# Fitting a nanobody to a DUF3892 protein

A surface that mixes hydrocarbon with polar groups poses two problems at once: a binder must cover the nonpolar side chains closely, and it must replace the hydrogen bonds that polar groups lose when water is displaced. The site on the DUF3892 domain-containing protein from Alkalibacterium is such a surface, assembled from helix, strands and loops.

Target sequence: MLLYATKIKMYPGCTDSLRCQDIESICLEGSNNKTYHLRETVHALLKYNPKTVAVKNEEKFFLEAATSPTGNPYVRTENHSKKSDPLLSLPRL

Starting nanobody: QLQLVESGGGLVQAGGSMRLSCAASRNVFFFSVGWHRQAPGKQRELVAKILLDLIDYADSVKGRFTISRDNTKNTVYLQMNSLKVEDTAVYYCAATRFNDEEGYWGQGTQVTVSS

Predicted structure:
Amino acid sequence: MLLYATKIKMYPGCTDSLRCQDIESICLEGSNNKTYHLRETVHALLKYNPKTVAVKNEEKFFLEAATSPTGNPYVRTENHSKKSDPLLSLPRL
Amino acid sequence: QLQLVESGGGLVQAGGSMRLSCAASRNVFFFSVGWHRQAPGKQRELVAKILLDLIDYADSVKGRFTISRDNTKNTVYLQMNSLKVEDTAVYYCAATRFNDEEGYWGQGTQVTVSS
Repeated sequence: MLLYATKIKMYPGCTDSLRCQDIESICLEGSNNKTYHLRETVHALLKYNPKTVAVKNEEKFFLEAATSPTGNPYVRTENHSKKSDPLLSLPRL
Repeated sequence: QLQLVESGGGLVQAGGSMRLSCAASRNVFFFSVGWHRQAPGKQRELVAKILLDLIDYADSVKGRFTISRDNTKNTVYLQMNSLKVEDTAVYYCAATRFNDEEGYWGQGTQVTVSS
């Protein structure tokens, strides 16, 4: 089952952030419904199930599990080295 | 290491309802858990699957069947309503990782819908 990230929620005080590390939760959409999940839950999914979540925009970008320099789990696209991550272009709550 | 046990199958009249259960030997929250069915002389087909409470149905069962899970019991359910004779099949529970077809399978439970 391929899932799509369609919206993101940033941590309080980070609503304008351009860092994936500041994403609190992600709206995942399947074929029949959508649900919101904390970044820790999506990180755990991707750690054991790579290529199960993509950004649904003009191009398909798979998400990956990542760890901040301080050891905190977060998520980003596989091509995270770009100046802007497609995940950050999603509508924000 | 993961064992799946189906239950709840049997005989039901057309238009009736039935609930299947799939008990897992451990937590399957991060698995894609689904129901497949195989009618006599036909290939096994996907009926429904669930991953992180995100759900996918075969077109032939949309609106009639509902998949759900209870993570406290490590159990996935298939509620089947408005049953038709063509729903008659052996129903299998399966759990997979990495979105592949191979994984853990139950032994199956027979569902028979009589007119």

Residues are numbered sequentially along each chain, without an antibody numbering scheme. Initially, the binder's CDR2 loop places Leu51, Leu52 and Leu54 against a patch that includes target Leu3, Leu28 and Leu45, then runs beside the target loop from Ser31 to Asn33. CDR1 meets the target helix, and CDR3 reaches target Tyr48 to Pro50.

All structures and binding effects here come from computation, not measurement. Each trial makes one or more swaps in the baseline, the best design so far.

## 1. p.Leu52Trp

The swap p.Leu52Trp gives a nanobody predicted to bind far more weakly. Binder Leu52 rests against target His37, Thr41 and Leu45, with a backbone hydrogen bond to His37. Tryptophan yields no reliable pose, though its double ring may be too large for this junction of strand and helix.

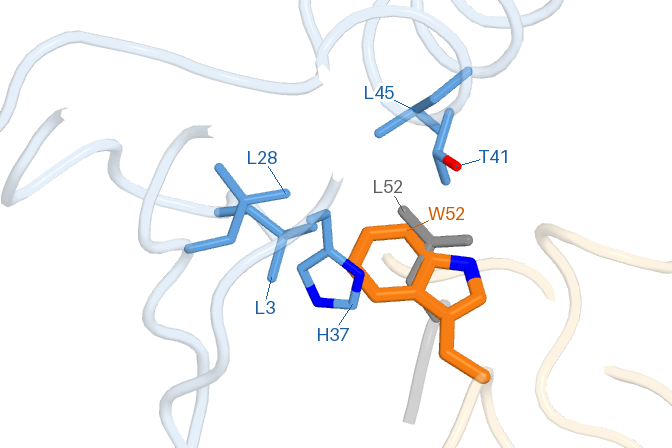
The p.Leu52Trp site, with the old side chain gray, the new one orange, and target residues including His37, Thr41 and Leu45 blue. The close-ups each come from a single predicted structure, whose polar contacts are dashed; the text goes by what most predictions agree on, which may be fewer bonds.

## 2. p.Leu52His

With p.Leu52His, binding is again predicted to be far weaker. The complex cannot be modelled with confidence. Histidine is much smaller than tryptophan, so polarity or a flat shape may matter here as well as bulk.

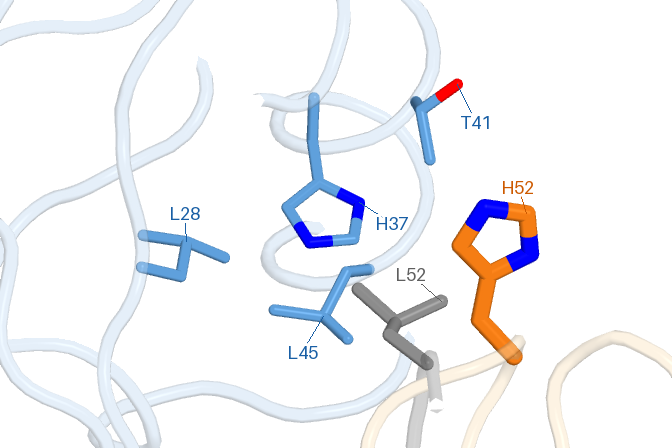
The p.Leu52His swap beside target Leu28, His37, Thr41 and Leu45.

## 3. p.Phe30Ile, p.Leu52Ser and p.Asp56His

Together, p.Phe30Ile, p.Leu52Ser and p.Asp56His are predicted to weaken binding greatly. They remove a ring lying on target Ala44 and Leu45, the leucine beside target His37, and a carboxylate hydrogen-bonded to target Ser31. No dependable pose emerges, and the loss cannot be assigned to one swap.

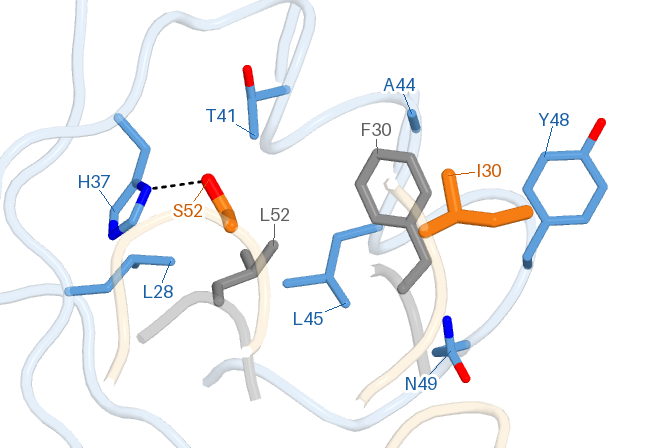
The p.Phe30Ile and p.Leu52Ser swaps near target His37, Ala44 and Leu45.

## 4. p.Asp56Ile

The p.Asp56Ile variant is predicted to bind more weakly. Binder Asp56 hydrogen-bonds to target Ser31, which an isoleucine side chain cannot do. That is a plausible cause, although the variant's placement is uncertain.

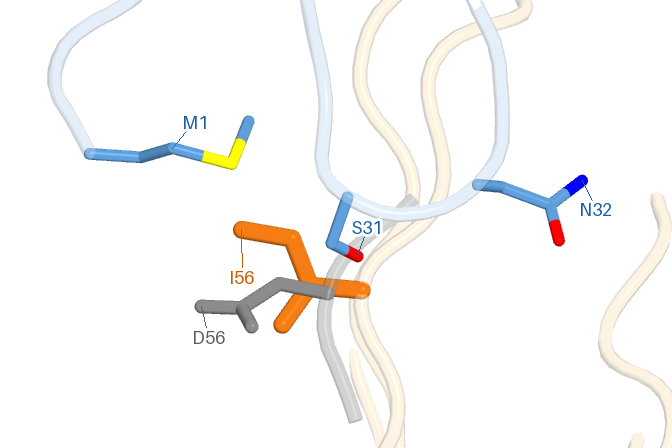
The p.Asp56Ile swap with target Met1, Ser31 and Asn32.

## 5. p.Ile55Thr

After p.Ile55Thr, the nanobody is predicted to bind far more tightly, and it becomes the baseline. Binder Ile55 offers only a backbone hydrogen bond to target Asn33. Threonine retains it and adds hydrogen bonds to target Asn32 and Asn33. Both side chains branch at the beta carbon, but threonine's hydroxyl probably suits this amide-rich loop better than hydrocarbon does.

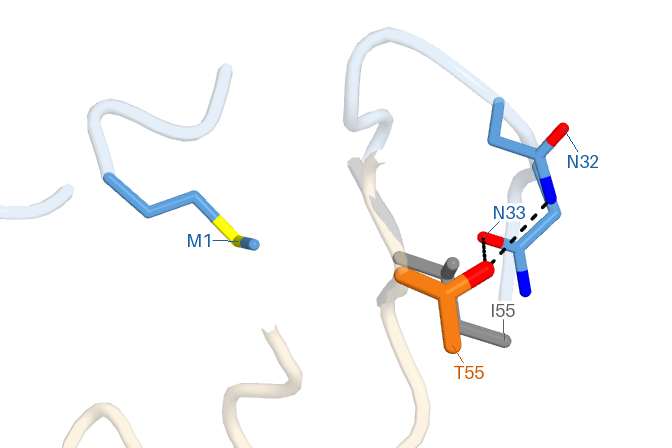
The p.Ile55Thr swap beside target Asn32 and Asn33.

## 6. p.Phe30Tyr, p.Ser32Asp and p.Tyr57Thr

A design combining p.Phe30Tyr, p.Ser32Asp and p.Tyr57Thr is predicted to bind more tightly, and all three swaps are carried forward. Binder Tyr30 preserves phenylalanine's contacts with target Thr41, Ala44, Leu45 and Asn49. Binder Asp32 hydrogen-bonds to the backbone of target Met1, which serine only grazes.

Binder Thr57 replaces ring packing against target Asn32 with a hydrogen bond, and binder Thr55 gains a main-chain bond to that same asparagine. Binder Lys49 loses contact with target Met1. The added polar pairings may explain the gain, but no swap is tested alone.

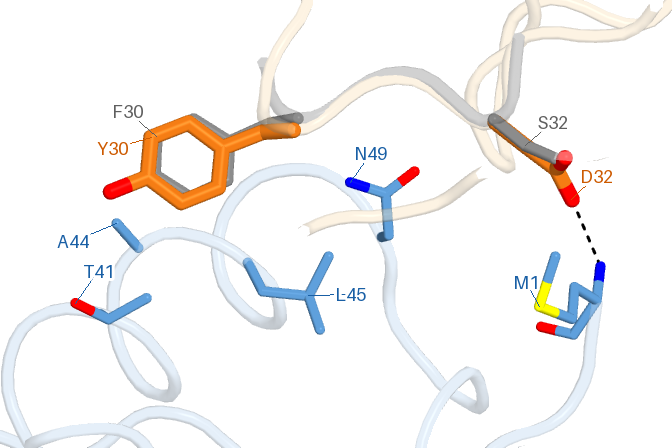
The p.Phe30Tyr and p.Ser32Asp swaps with target Met1, Thr41, Ala44 and Leu45.

## 7. p.Leu52Tyr

For p.Leu52Tyr, the prediction is far weaker binding. In this baseline, binder Leu52 touches target His37 and Thr41. Tyrosine also reaches target Leu28 and Leu45 and hydrogen-bonds to the helix backbone. However, binder Tyr30 trades target Leu45 for Tyr48, binder Leu51 leaves target Leu3, and binder Thr55 loses its main-chain bond to target Asn32. The larger ring seems to gain contacts at its neighbours' expense.

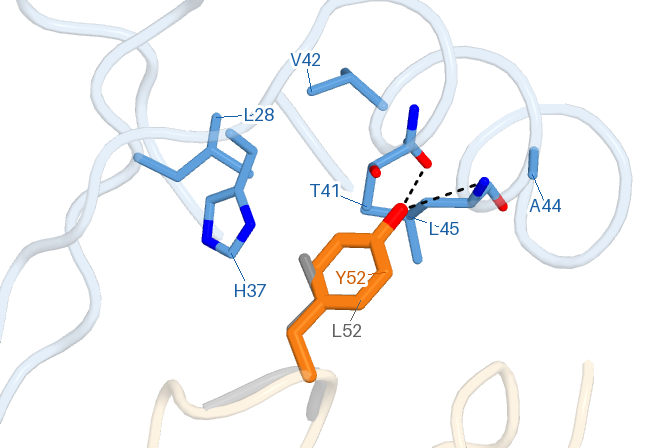
The p.Leu52Tyr swap among target Leu28, His37, Thr41 and Leu45.

## 8. p.Thr57Trp

Carrying p.Thr57Trp, the nanobody is predicted to bind more weakly. Tryptophan leans on target Asn32 where threonine forms a hydrogen bond, and the main-chain bond from binder Thr55 to that residue disappears. This resembles the earlier arrangement with binder Tyr57, suggesting that a small polar group fits better than a ring.

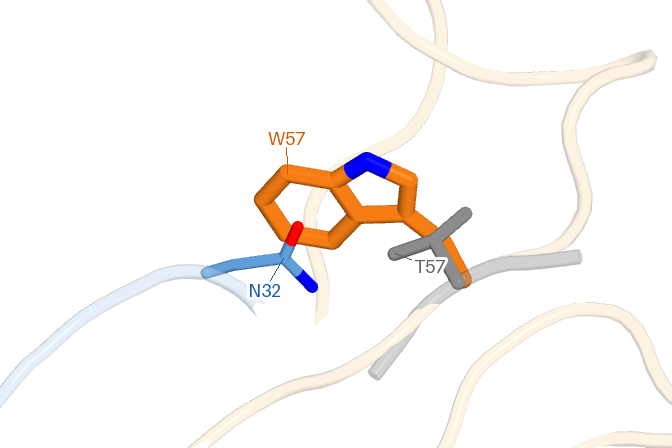
The p.Thr57Trp swap next to target Asn32.

## 9. p.Phe29Leu, p.Leu52Gln and p.Thr57Tyr

Much weaker binding is predicted when p.Phe29Leu, p.Leu52Gln and p.Thr57Tyr are combined. In the baseline, binder Phe29 only brushes target Thr41, whereas binder Leu52 provides packing and binder Thr57 a hydrogen bond. Earlier trials cast suspicion on the latter two swaps, but their effects are not separated and there is no trustworthy pose to inspect.

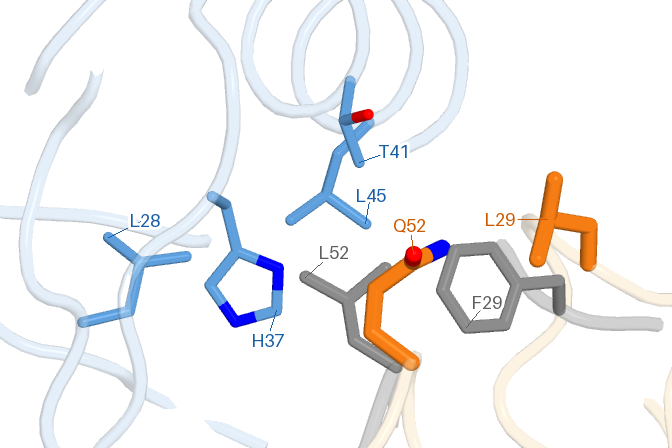
The p.Leu52Gln and p.Phe29Leu swaps near target His37, Thr41 and Leu45.

## 10. p.Ile50Tyr

The p.Ile50Tyr design is predicted to bind far more weakly. Both side chains make only marginal contact with target Met1, and binder Phe29, Tyr30 and Lys49 actually gain packing. The contacts do not explain the result; isoleucine may help support the shape of CDR2.

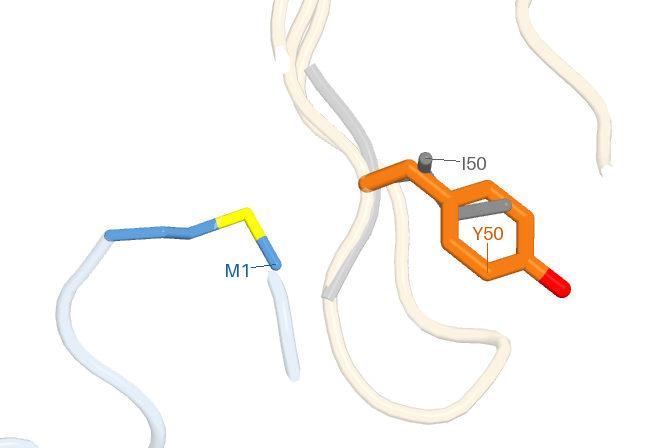
The p.Ile50Tyr swap and target Met1.

## 11. p.Leu54Thr, p.Thr96Gln and p.Phe98Gly

With p.Leu54Thr, p.Thr96Gln and p.Phe98Gly, predicted binding weakens sharply. Binder Leu54 lies against target Leu3, Leu28, Asn33 and Lys34. Threonine keeps only Leu3 of these, instead touching target Met1 and Glu29 and hydrogen-bonding to target Thr35. Binder position 96 stays peripheral, while binder Gly98 keeps a backbone bond to target Asn49 but gives up packing there and on target Pro50. Each swap's share remains unresolved.

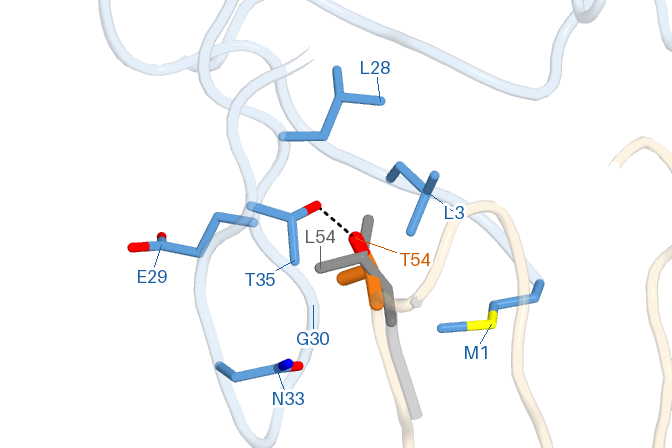
The p.Leu54Thr swap among target Leu3, Leu28, Glu29 and Thr35.

## 12. p.Phe98Ser

The p.Phe98Ser variant is predicted to bind more tightly and becomes the baseline. Serine keeps both the backbone hydrogen bond and the packing with target Asn49, while losing target Pro50. No new contact accounts for the improvement, but the aromatic ring appears dispensable.

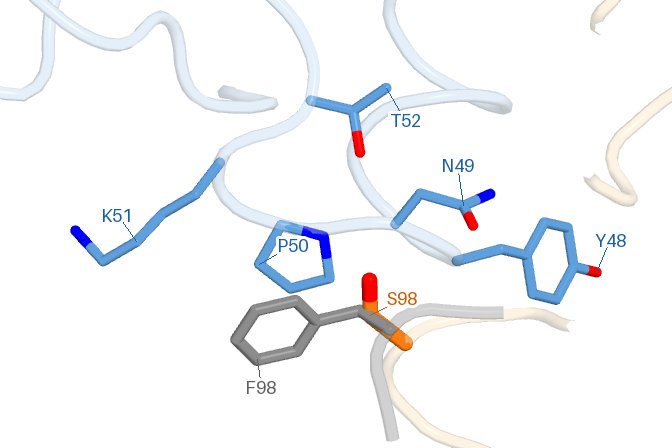
The p.Phe98Ser swap beside target Tyr48, Asn49 and Pro50.

## 13. p.Leu52His

On this baseline, p.Leu52His is once more predicted to make binding far weaker. Histidine retains target His37 and Thr41 but loses leucine's contact with target Leu45. Binder Leu51 and Ser98 also lose packing, although binder Asn99 gains a bond to the backbone of target Lys47. A polar ring seems a poor substitute for leucine against the helix.

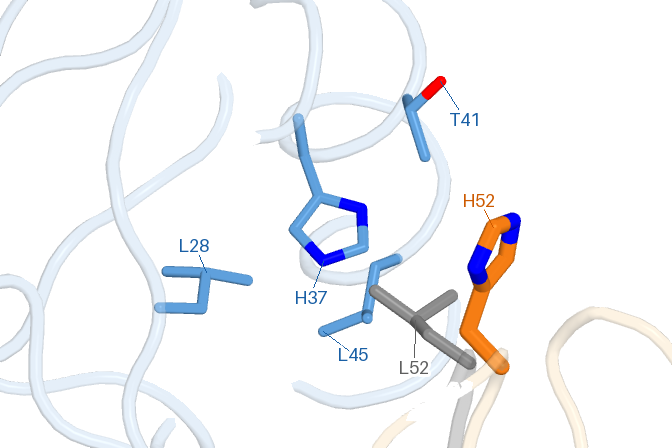
The p.Leu52His swap with target Leu28, His37, Thr41 and Leu45.

## 14. p.Leu54Val

A nanobody bearing p.Leu54Val is predicted to bind far more weakly. Valine still touches target Leu3 and Leu28, but exchanges target Asn33 and Lys34 for Met1 and Thr35. Although binder Leu52 regains its backbone bond, binder Asp53 loses hydrogen bonds to target Thr35 and His37. The shorter side chain may reseat the loop at the cost of those polar contacts.

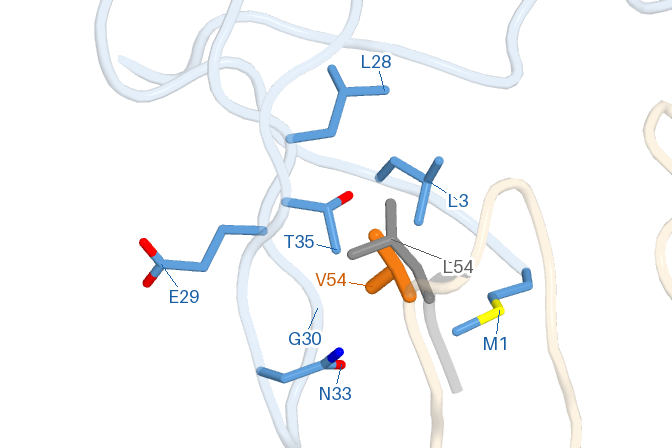
The p.Leu54Val swap among target Met1, Leu3, Leu28 and Thr35.

## 15. p.Leu54Ser

The swap p.Leu54Ser brings a large drop in predicted binding. Serine hydrogen-bonds to target Asn33 but provides none of leucine's packing, and binder Thr55 and Thr57 lose bonds to the same target loop. Leucine's nonpolar anchoring may therefore help align the adjacent polar residues.

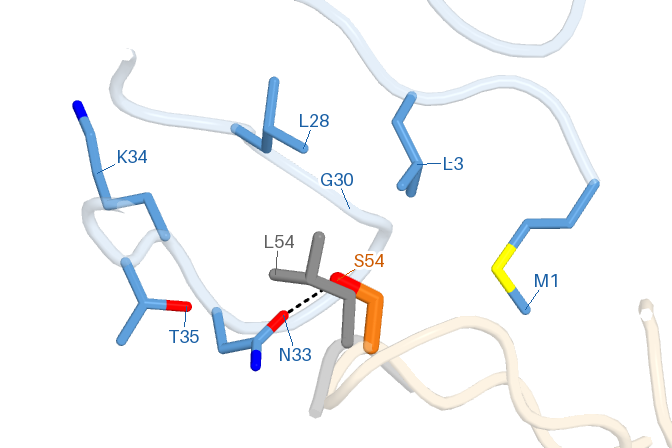
The p.Leu54Ser swap near target Leu3, Leu28, Asn33 and Lys34.

## 16. p.Leu54Ile

With p.Leu54Ile, the design is predicted to bind more weakly. Isoleucine maintains contact with target Leu3 and Leu28 but misses target Asn33 and Lys34. The penalty is milder than for valine or serine, yet because the two residues are isomers, it suggests that the branch position matters as well as volume.

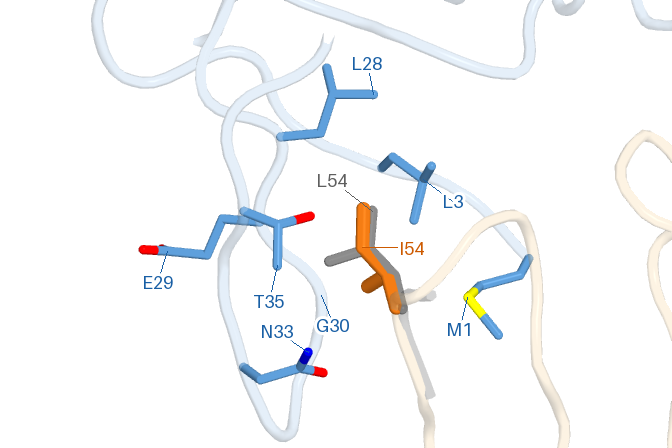
The p.Leu54Ile swap beside target Leu3, Leu28 and Asn33.

## 17. p.Leu54Ile, p.Arg97Gly and p.Asn99Leu

The combination of p.Leu54Ile, p.Arg97Gly and p.Asn99Leu is predicted to bind far more weakly. Isoleucine shows the same reduced contacts as before. Glycine removes binder Arg97's packing against target Tyr48 and Asn49, binder Leu99 picks up target Pro50, and binder Ser98 loses its packing. The drop exceeds that for p.Leu54Ile alone, implicating one or both CDR3 swaps.

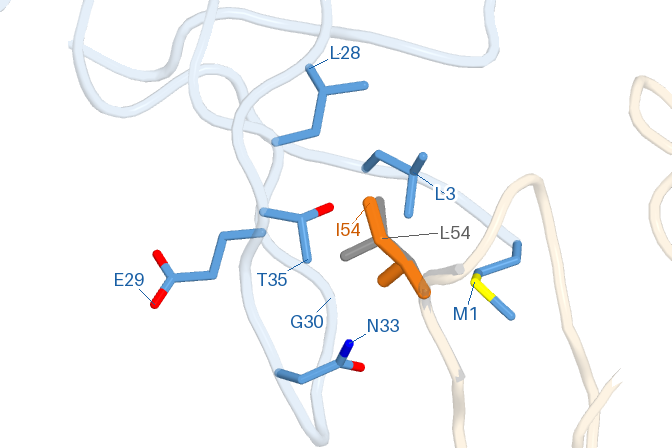
The p.Leu54Ile swap with target Leu3, Leu28, Asn33 and Thr35.

## What the site asks of a binder

The best design comes from trial 12 and carries p.Phe30Tyr, p.Ser32Asp, p.Ile55Thr, p.Tyr57Thr and p.Phe98Ser. It is predicted to bind far more tightly than the starting nanobody, with a confidently modelled interface.

Final sequence: QLQLVESGGGLVQAGGSMRLSCAASRNVFYFDVGWHRQAPGKQRELVAKILLDLTDTADSVKGRFTISRDNTKNTVYLQMNSLKVEDTAVYYCAATRSNDEEGYWGQGTQVTVSS

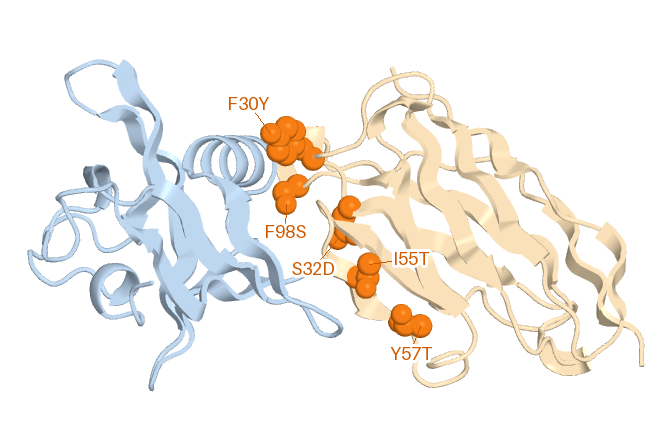
The final complex, with the target pale blue, the binder pale orange, and side chains that differ from the start as orange spheres.

The predictions favor a CDR2 with leucine at binder positions 52 and 54, fitted against the target's helix and strands. Beside them, they favor small hydrogen-bonding side chains facing the target loop from Ser31 to Asn33: binder Thr55 above all, with Asp56 and Thr57. Binder Tyr30, Asp32, Leu51, Asp53 and Arg97 add modelled contacts, though none is tested alone, and serine is preferred to phenylalanine at binder position 98.

The predictions argue against rings or polar replacements at binder position 52, shorter or beta-branched residues at 54, tyrosine at 50, isoleucine at 56 and tryptophan at 57. Extra contacts appear to be worth little when they disturb the fit of the neighbouring residues.